Side-chain changes in a nanobody designed against peptidase M15

The target is a bacterial peptidase M15, possibly one domain of the full protein.

Target sequence: MATRISEHFLREEFACNHCGELPYDPPRQLLEILEDLRAEFDSPVIITSGYRCPIHNRNVGGVKHSRHLEGDAADVKVKGVDPHDVYVFLDQRVGSLGGVGKYNSFTHVDTRGARARW

Starting nanobody, numbered sequentially along its chain as the target is: QVQLVESGGGLVQAGGSLRLSCAASGITLSGARTGWYRQAPGKERELVAGISLVVGITYYADSVKGRFTISRDNAKNTVYLQMNSLKPEDTAVYYCAAREGLRDRRKYWGQGTQVTVSS

A model of the two together, with the target as the first chain:
């Protein structure tokens, strides 16, 4: 069942790609960051990975303490925007609220409560 | 009162170039998220190019990357769209838009300028 949890995001967009579970909604802080990201580039934000169950995290090579296991992380793309530019925005917007990771085809963001960059 | 006025549209042969201008009054474009949008008949309005507010970088729809360039002249409070290597599928009404805040502020639109690309 599709449930809108913010202006542009549905709950199911954050469910585990393996099992379809989402134990609870993403933190409000994460949703606000993602809505700001969408607004910055005025373009759809695609959640490529949200919550990961333990099986899925292992299958995709995720680290043991991945924030995706905690449900406060998302891997994202922005339609028509280079992942590097997404990283630059998220790095500035997130600050010390969480982690931001740069990858070739997507950008990782989380609200772990401490600055982490890679 | 905010006003955005587009100019520079017209009829052009495929492969040609046009430069659109959007002059603003009542809003300072250097403090706003600005962009160009287009709408072809029977289609939804789509983003073409923008200048982001927080990081101040330019971004483009995939269909126009490498052919179109957005720029802003802060002294003239004007945003431009340089359109090169035009194709018939670029035919549309082009709109300038500006928003003072990041996401929950009123978005202002110009009246639009027609661009027609003939083969």
């Amino acid at each position: 069942m599709a449930t809108r949890i913010s202006e542009h995001f549905l709950r199911e967009e954050f469910a585990c790609n393996h099992c379809g579970e989402l134990p609870y909604d993403p933190p409000r802080q994460l949703l606000e960051i993602l809505e700001d990201l969408r607004a910055e580039f005025d373009s759809p934000v695609i959640i490529t990975s949200g919550y990961r169950c333990p099986i899925h995290n292992r299958n995709v090579g995720g680290v043991k303490h991945s924030r995706h296991l905690e449900g406060d992380a998302a891997d994202v793309k922005v339609k028509g925007v280079d992942p590097h530019d997404v990283y630059v925005f998220l790095d500035q917007r997130v600050g010390s609220l969480g982690g931001v990771g740069k990858y070739n085809s997507f950008t990782h963001v989380d609200t772990r409560g401490a600055r982490a960059r890679w | 009162q905010v006003q955005l006025v587009e100019s520079g549209g017209g009829l052009v042969q495929a492969g040609g170039s046009l430069r659109l201008s959007c002059a603003a009054s009542g809003i300072t474009l250097s403090g706003a998220r600005t962009g160009w949008y287009r709408q072809a008949p029977g289609k939804e309005r789509e983003l073409v190019a923008g200048i982001s507010l927080v990081v101040g970088i330019t971004y483009y729809a995939d269909s126009v990357k490498g052919r179109f360039t957005i720029s802003r002249d802060n002294a003239k409070n004007t945003v431009y769209l340089q359109m090169n290597s035009l194709k018939p599928e670029d035919t549309a009404v082009y709109y300038c838009a500006a928003r003072e805040g990041l996401r929950d502020r009123r978005k202002y639109w110009g009246q639009g300028t027609q661009v027609t690309v003939s083969s």

All structures and all changes in binding described here are computed predictions, and none has been confirmed by experiment.

The first round pairs V55Q in CDR2 with L102Y in CDR3. The starting design, which serves as the parent, has no reliably modelled position on the target, so neither Val55 nor Leu102 has known partners. Together the substitutions are expected to hurt. The variant's placement is just as uncertain, leaving no contacts to explain the result and no way to divide the blame. Both are dropped.

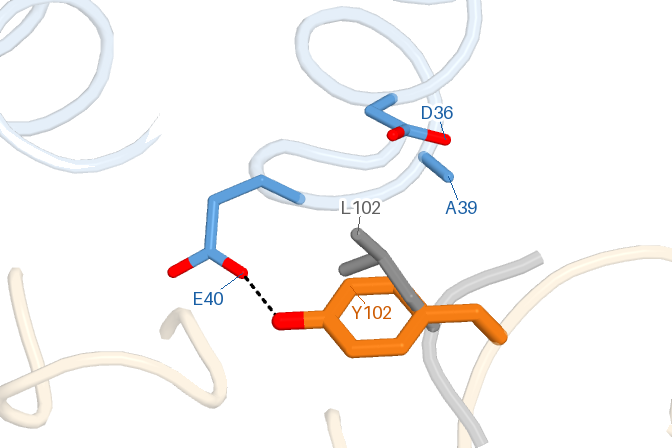
Close-up of L102Y with the target's Asp36, Ala39 and Glu40, showing the old side chain in gray, the new one in orange and target residues in blue. These views use one predicted model apiece and draw its polar contacts as dashes; the text follows the consensus of the predictions, so the two can differ.

The next round changes the same unplaced CDR3 leucine alone, as L102S. This is predicted to be harmless, though no improvement. The small, polar serine makes no lasting contact with the target. Leucine may contribute little while the binder lacks a settled orientation, and the parent stays as it is.

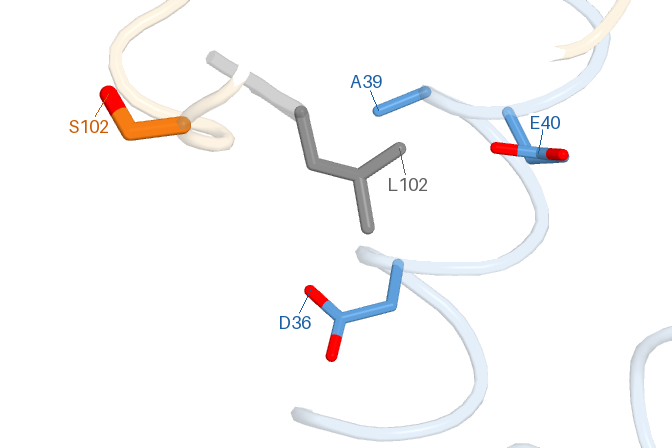
Close-up of L102S with the target's Asp36, Ala39 and Glu40.

V55K puts a long, positively charged side chain in CDR2, where Val55 still has no defined partners. The prediction is that it is harmful. The complex remains poorly defined, so the contacts offer no reason, and valine is retained.

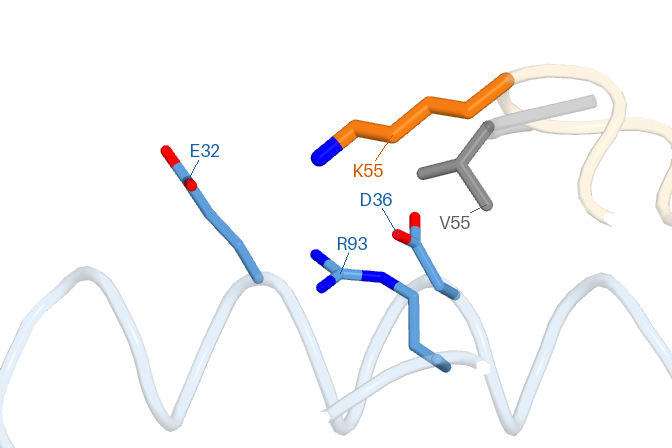
Close-up of V55K with the target's Glu32, Asp36 and Arg93, the old binder superimposed on the new pose.

R33Q in CDR1 and S52T in CDR2 come together in the following round, with neither Arg33 nor Ser52 yet assigned any contacts. The pair is expected to help, and the binder now takes up a definite position. Gln33 hydrogen-bonds to the backbone of the target's Ala39 and Glu40, while Thr52 hydrogen-bonds to Glu40 and rests against both it and Phe41. Glutamine's amide suits exposed backbone groups, and threonine keeps serine's hydroxyl while adding a methyl for packing. Either or both could account for the gain. This design becomes the parent.

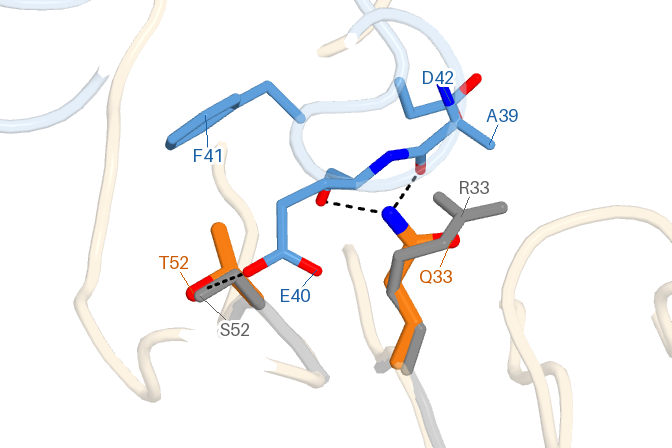
Close-up of R33Q and S52T with the target's Ala39, Glu40, Phe41 and Asp42.

In this parent, Leu102 lies against the target's Asp36, Ala39, Glu40 and Phe89. L102M exchanges it for an unbranched hydrophobic residue and is predicted to be very harmful. The model no longer places the binder with any certainty. Since methionine is also nonpolar, leucine's shape probably matters as well as its hydrophobicity, and the substitution is discarded.

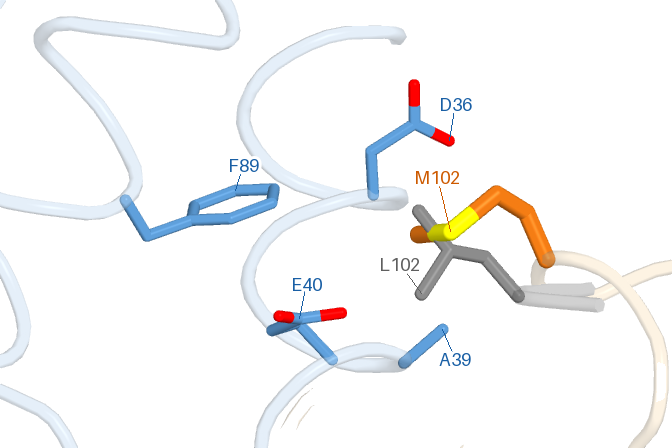
Close-up of L102M with the target's Asp36, Ala39, Glu40 and Phe89.

L102Q offers a polar amide to the same patch around the target's Ala39 and Phe89. It is expected to hurt badly. Again the binding geometry becomes uncertain, plausibly because an amide is a poor substitute for leucine's methyl groups against a nonpolar surface. The earlier tolerance of serine came before the binder had a defined position. Leu102 stays.

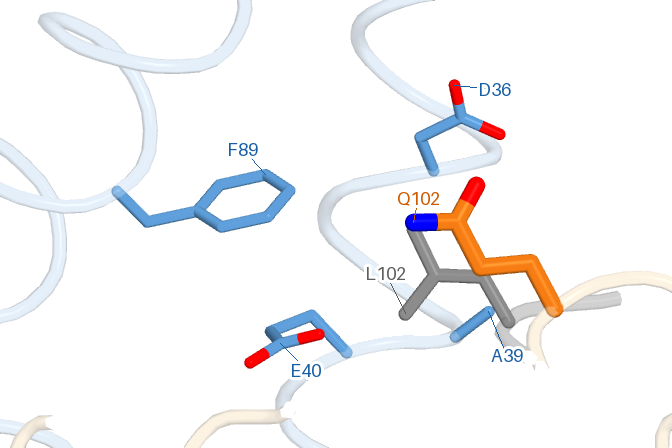
Close-up of L102Q with the target's Asp36, Ala39, Glu40 and Phe89.

The next round is G56P, at a CDR2 glycine that only grazes the target's Glu40. Proline here is predicted to be harmful, and the variant has no dependable orientation. Glycine can adopt backbone angles that proline cannot, so the loop may need that freedom to present its neighbouring residues. The parent keeps Gly56.

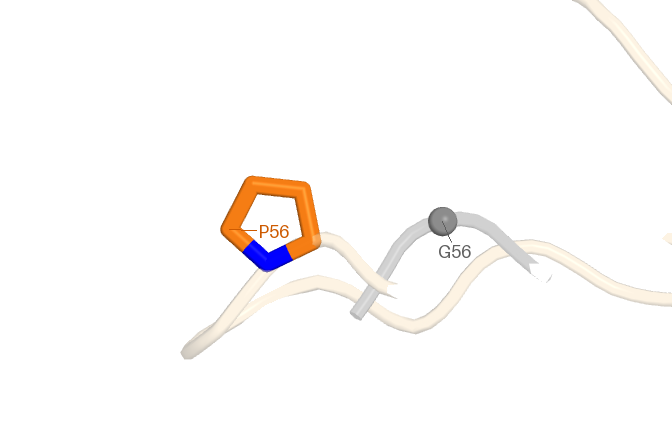
Close-up of G56P, with no target residue near enough to be drawn.

I57V removes one carbon from the adjacent CDR2 residue, Ile57, which sits against the target's Phe41 and Asp85. The substitution is expected to help. Valine reaches the same partners only lightly, so added contact does not explain the gain. A smaller side chain may let the rest of the loop settle more comfortably. Val57 is carried forward.

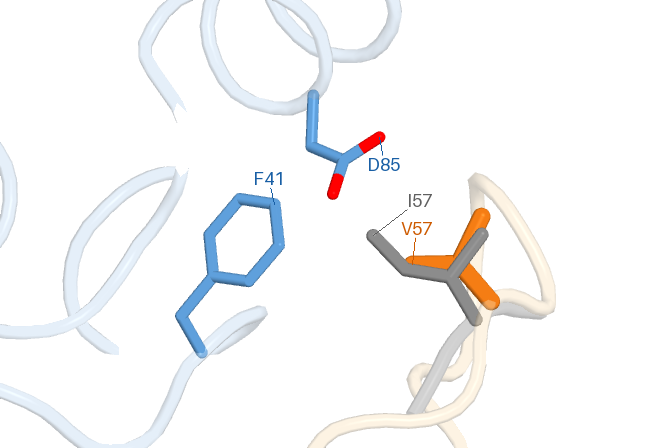
Close-up of I57V with the target's Phe41 and Asp85.

T52H places an imidazole ring where Thr52 hydrogen-bonds to the target's Glu40 and nestles against Glu40 and Phe41. It is predicted to be strongly harmful, and the defined binding position is lost. Histidine can form hydrogen bonds, but its ring is probably too large for the space and holds its polar atoms in the wrong place. Threonine remains.

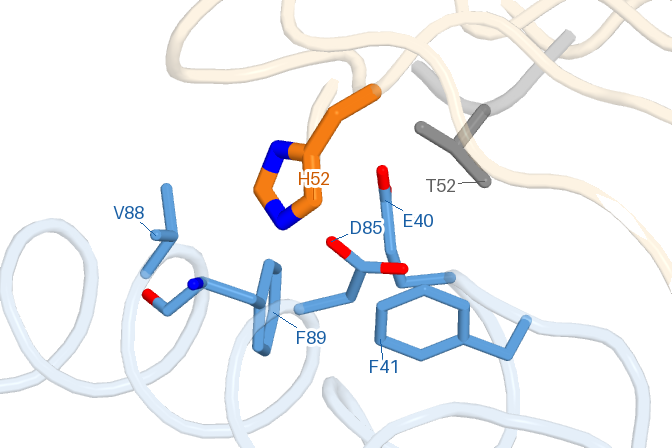
Close-up of T52H with the target's Glu40, Phe41, Asp85, Val88 and Phe89.

In CDR3, Lys107 forms a salt bridge with the target's Asp42, and the next round makes K107R. This is expected neither to help nor to hurt. Arginine forms the same salt bridge, suggesting that either positive group serves equally here. The parent keeps its lysine.

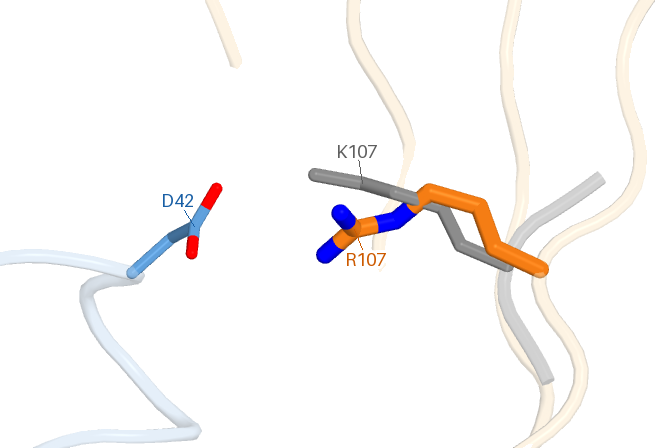
Close-up of K107R with the target's Asp42.

Y59P replaces a CDR2 tyrosine that merely brushes the target's Phe41 and Asp42. The change is predicted to be helpful. Proline has no persistent contact with the target, so the benefit is presumably indirect, perhaps from removing a bulky ring that contributed little. The Pro59 design is the new parent.

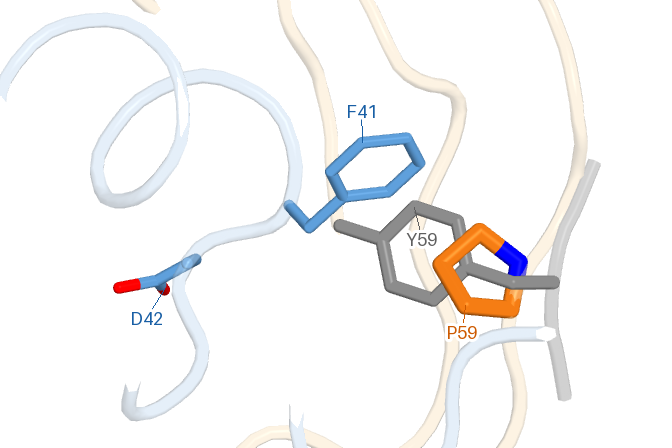
Close-up of Y59P with the target's Phe41 and Asp42.

R103K alters a CDR3 arginine that forms salt bridges with the target's Glu32 and Asp36 and lies along Glu35, Asp36 and Ala39. It is expected to hurt. Lysine keeps the contact and salt bridge with Asp36, but loses the other partners and comes close to the target's like-charged Arg93. The binder's Gln33 also loses its hydrogen bonds to the target backbone. Arginine's broad guanidinium group can probably span neighbouring carboxylates in a way that lysine's amine cannot, and Arg103 is retained.

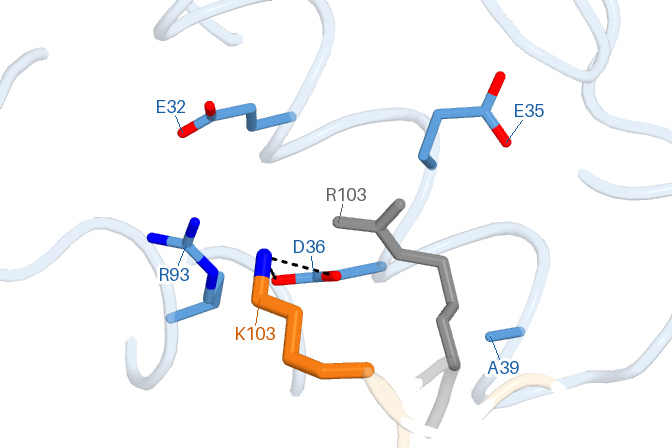
Close-up of R103K with the target's Glu32, Glu35, Asp36, Ala39 and Arg93.

L102I moves the branch point of the leucine that covers the target's Asp36, Ala39, Glu40 and Phe89. The isomer is predicted to be very harmful. Ile102 holds on to Phe89 alone, and Gln33 loses its hydrogen bonds to the target backbone. The binder's Arg103 leaves the target's Glu35 and approaches the positive Arg93. Branching next to the backbone seems to shift the whole interface, further evidence that this site selects for shape. The substitution is dropped.

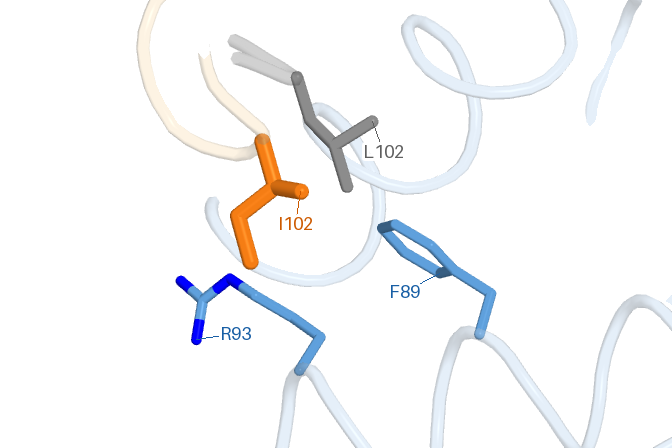
Close-up of L102I with the target's Phe89 and Arg93, the old binder superimposed on the new pose.

The following round makes L53Y in CDR2, where Leu53 hydrogen-bonds to the target's Glu40 through its own backbone. Tyrosine is expected to hurt. The backbone bond survives and the ring finds no new partner, so the contacts leave the loss unexplained. The parent is unchanged.

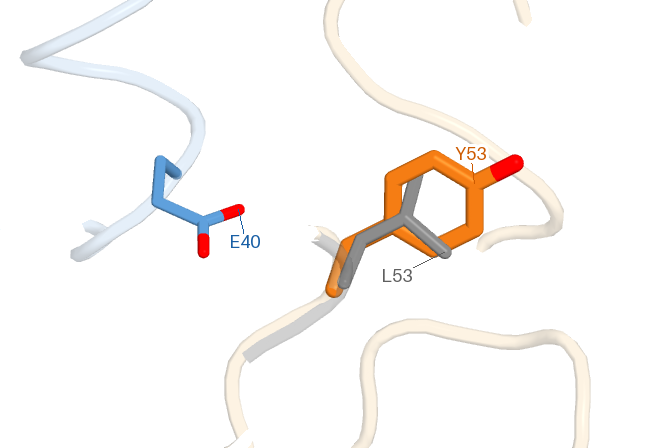
Close-up of L53Y with the target's Glu40.

V54I and L102F enlarge two residues at once. Val54 in CDR2 makes a backbone hydrogen bond to the target's Glu40 and touches Glu40 and Phe89, both of which Leu102 also contacts, along with Asp36 and Ala39. The combination is predicted to be severely harmful, and the binder can no longer be placed reliably. Crowding around Phe89 is a plausible cause, though the effect cannot be assigned to either substitution alone. Neither is kept.

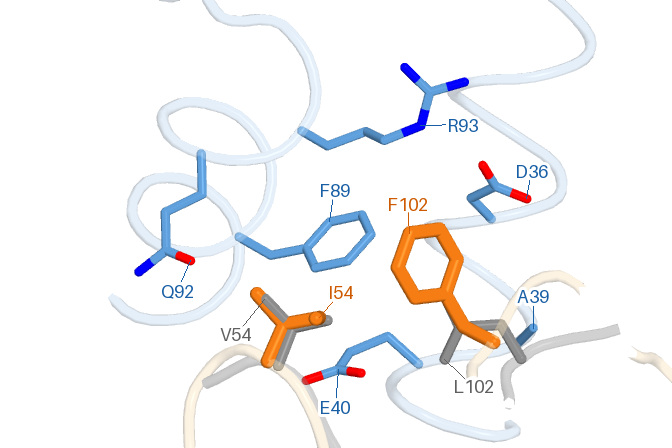
Close-up of V54I and L102F with the target's Asp36, Ala39, Glu40, Phe89, Gln92 and Arg93.

P59V revisits the CDR2 position where proline makes no sustained contact with the target. This substitution is expected to help. Valine lightly touches the target's Phe41 and Val81, and it is a better strand-forming residue than proline. With tyrosine, proline and valine each improved on in turn or retained, the position appears to prefer a compact nonpolar side chain, ideally one that just reaches the target. Val59 passes into the parent.

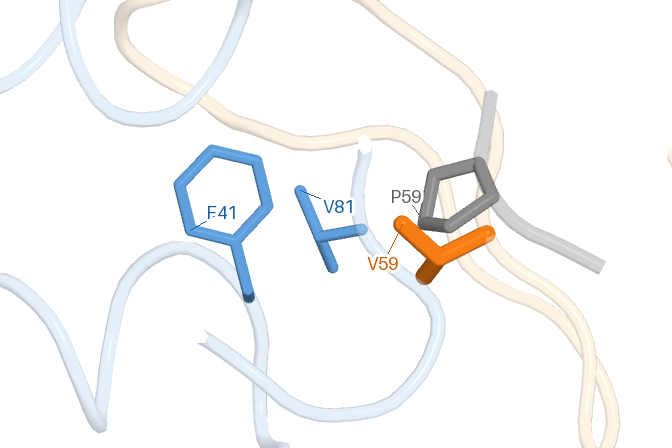
Close-up of P59V with the target's Phe41 and Val81.

The next round combines V57I with R103L. Val57 now rests against the target's Asp85, while Arg103 keeps its salt bridges to Glu32 and Asp36, hydrogen-bonds to the Glu32 backbone and lies along Glu35, Asp36 and Ala39. The pair is expected to hurt greatly. Ile57 contacts Phe41 and Asp85, but Leu103 only skims Asp36. The binder's Arg105 moves against Glu35 and forms a salt bridge with Asp36, while Leu102 loses Ala39 and Glu40. Removing a positive charge from this acidic patch is a likely cause, although isoleucine at 57 was already predicted to be less favorable than valine and may share the blame. Both are discarded.

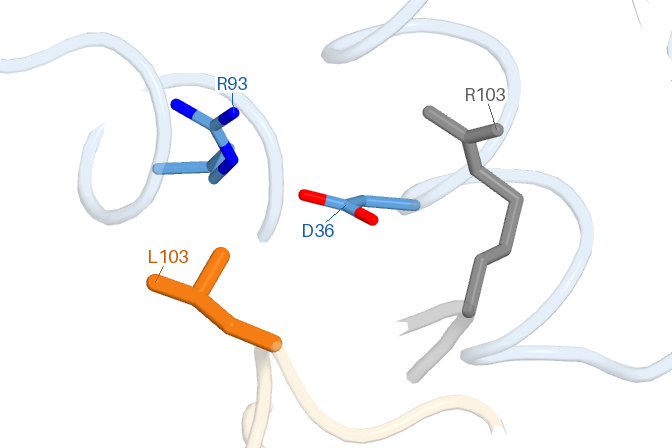
Close-up of R103L with the target's Asp36 and Arg93, the old binder superimposed on the new pose.

V55W introduces a large aromatic ring where Val55 sits against the target's Val88 and Phe89, its backbone hydrogen-bonded to Glu40. It is predicted to be highly harmful, and the complex loses its defined geometry. Tryptophan is probably too big for this patch. Lysine also fared worse here, as did the variant containing glutamine, which is consistent with a need for a small nonpolar residue. Valine stays.

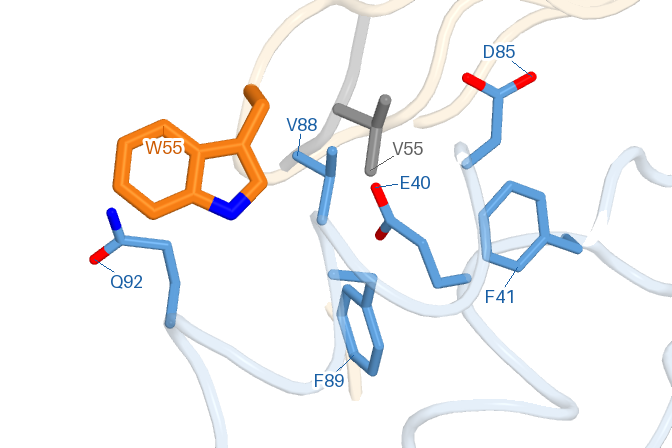
Close-up of V55W with the target's Glu40, Phe41, Asp85, Val88, Phe89 and Gln92.

The best design overall carries R33Q, S52T, I57V and Y59V. It is predicted to bind far better than the start, and its interface is modelled with confidence.

Final sequence: QVQLVESGGGLVQAGGSLRLSCAASGITLSGAQTGWYRQAPGKERELVAGITLVVGVTVYADSVKGRFTISRDNAKNTVYLQMNSLKPEDTAVYYCAAREGLRDRRKYWGQGTQVTVSS

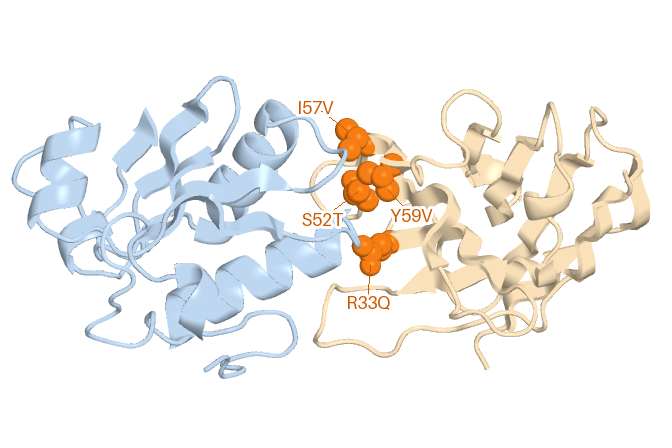
The whole final complex, with the target in pale blue, the binder in pale orange and the side chains that differ from the start as orange spheres.

The predictions favor a binder organized around the target's Glu40. The backbone of binder residues 53 to 55 and the side chain of Thr52 hydrogen-bond to it, while Gln33 bonds to the target backbone at Ala39 and Glu40. This arrangement appears to need a small hydroxyl-bearing residue at 52 and the flexibility of glycine at 56. Beside it, compact valines at 54 and 55 cover the target's surface around Val88, Phe89 and Gln92, and valine is also preferred at 57, against Asp85, and at 59. The framework's Tyr37 and Leu47 meet the target's Asp42, with Tyr37 supplying a hydrogen bond.

In CDR3, the predictions favor leucine at 102, fitted between the target's Ala39 and Phe89, and arginine at 103, bridging Glu32 and Asp36. Position 107 accepts either lysine or arginine. They disfavor rings in place of residues 52, 53, 55 and 56, any of the tested replacements for Leu102 once the interface has formed, and changes that draw a positive charge toward the target's Arg93. At 102 and 103, even a close chemical relative is expected to weaken binding.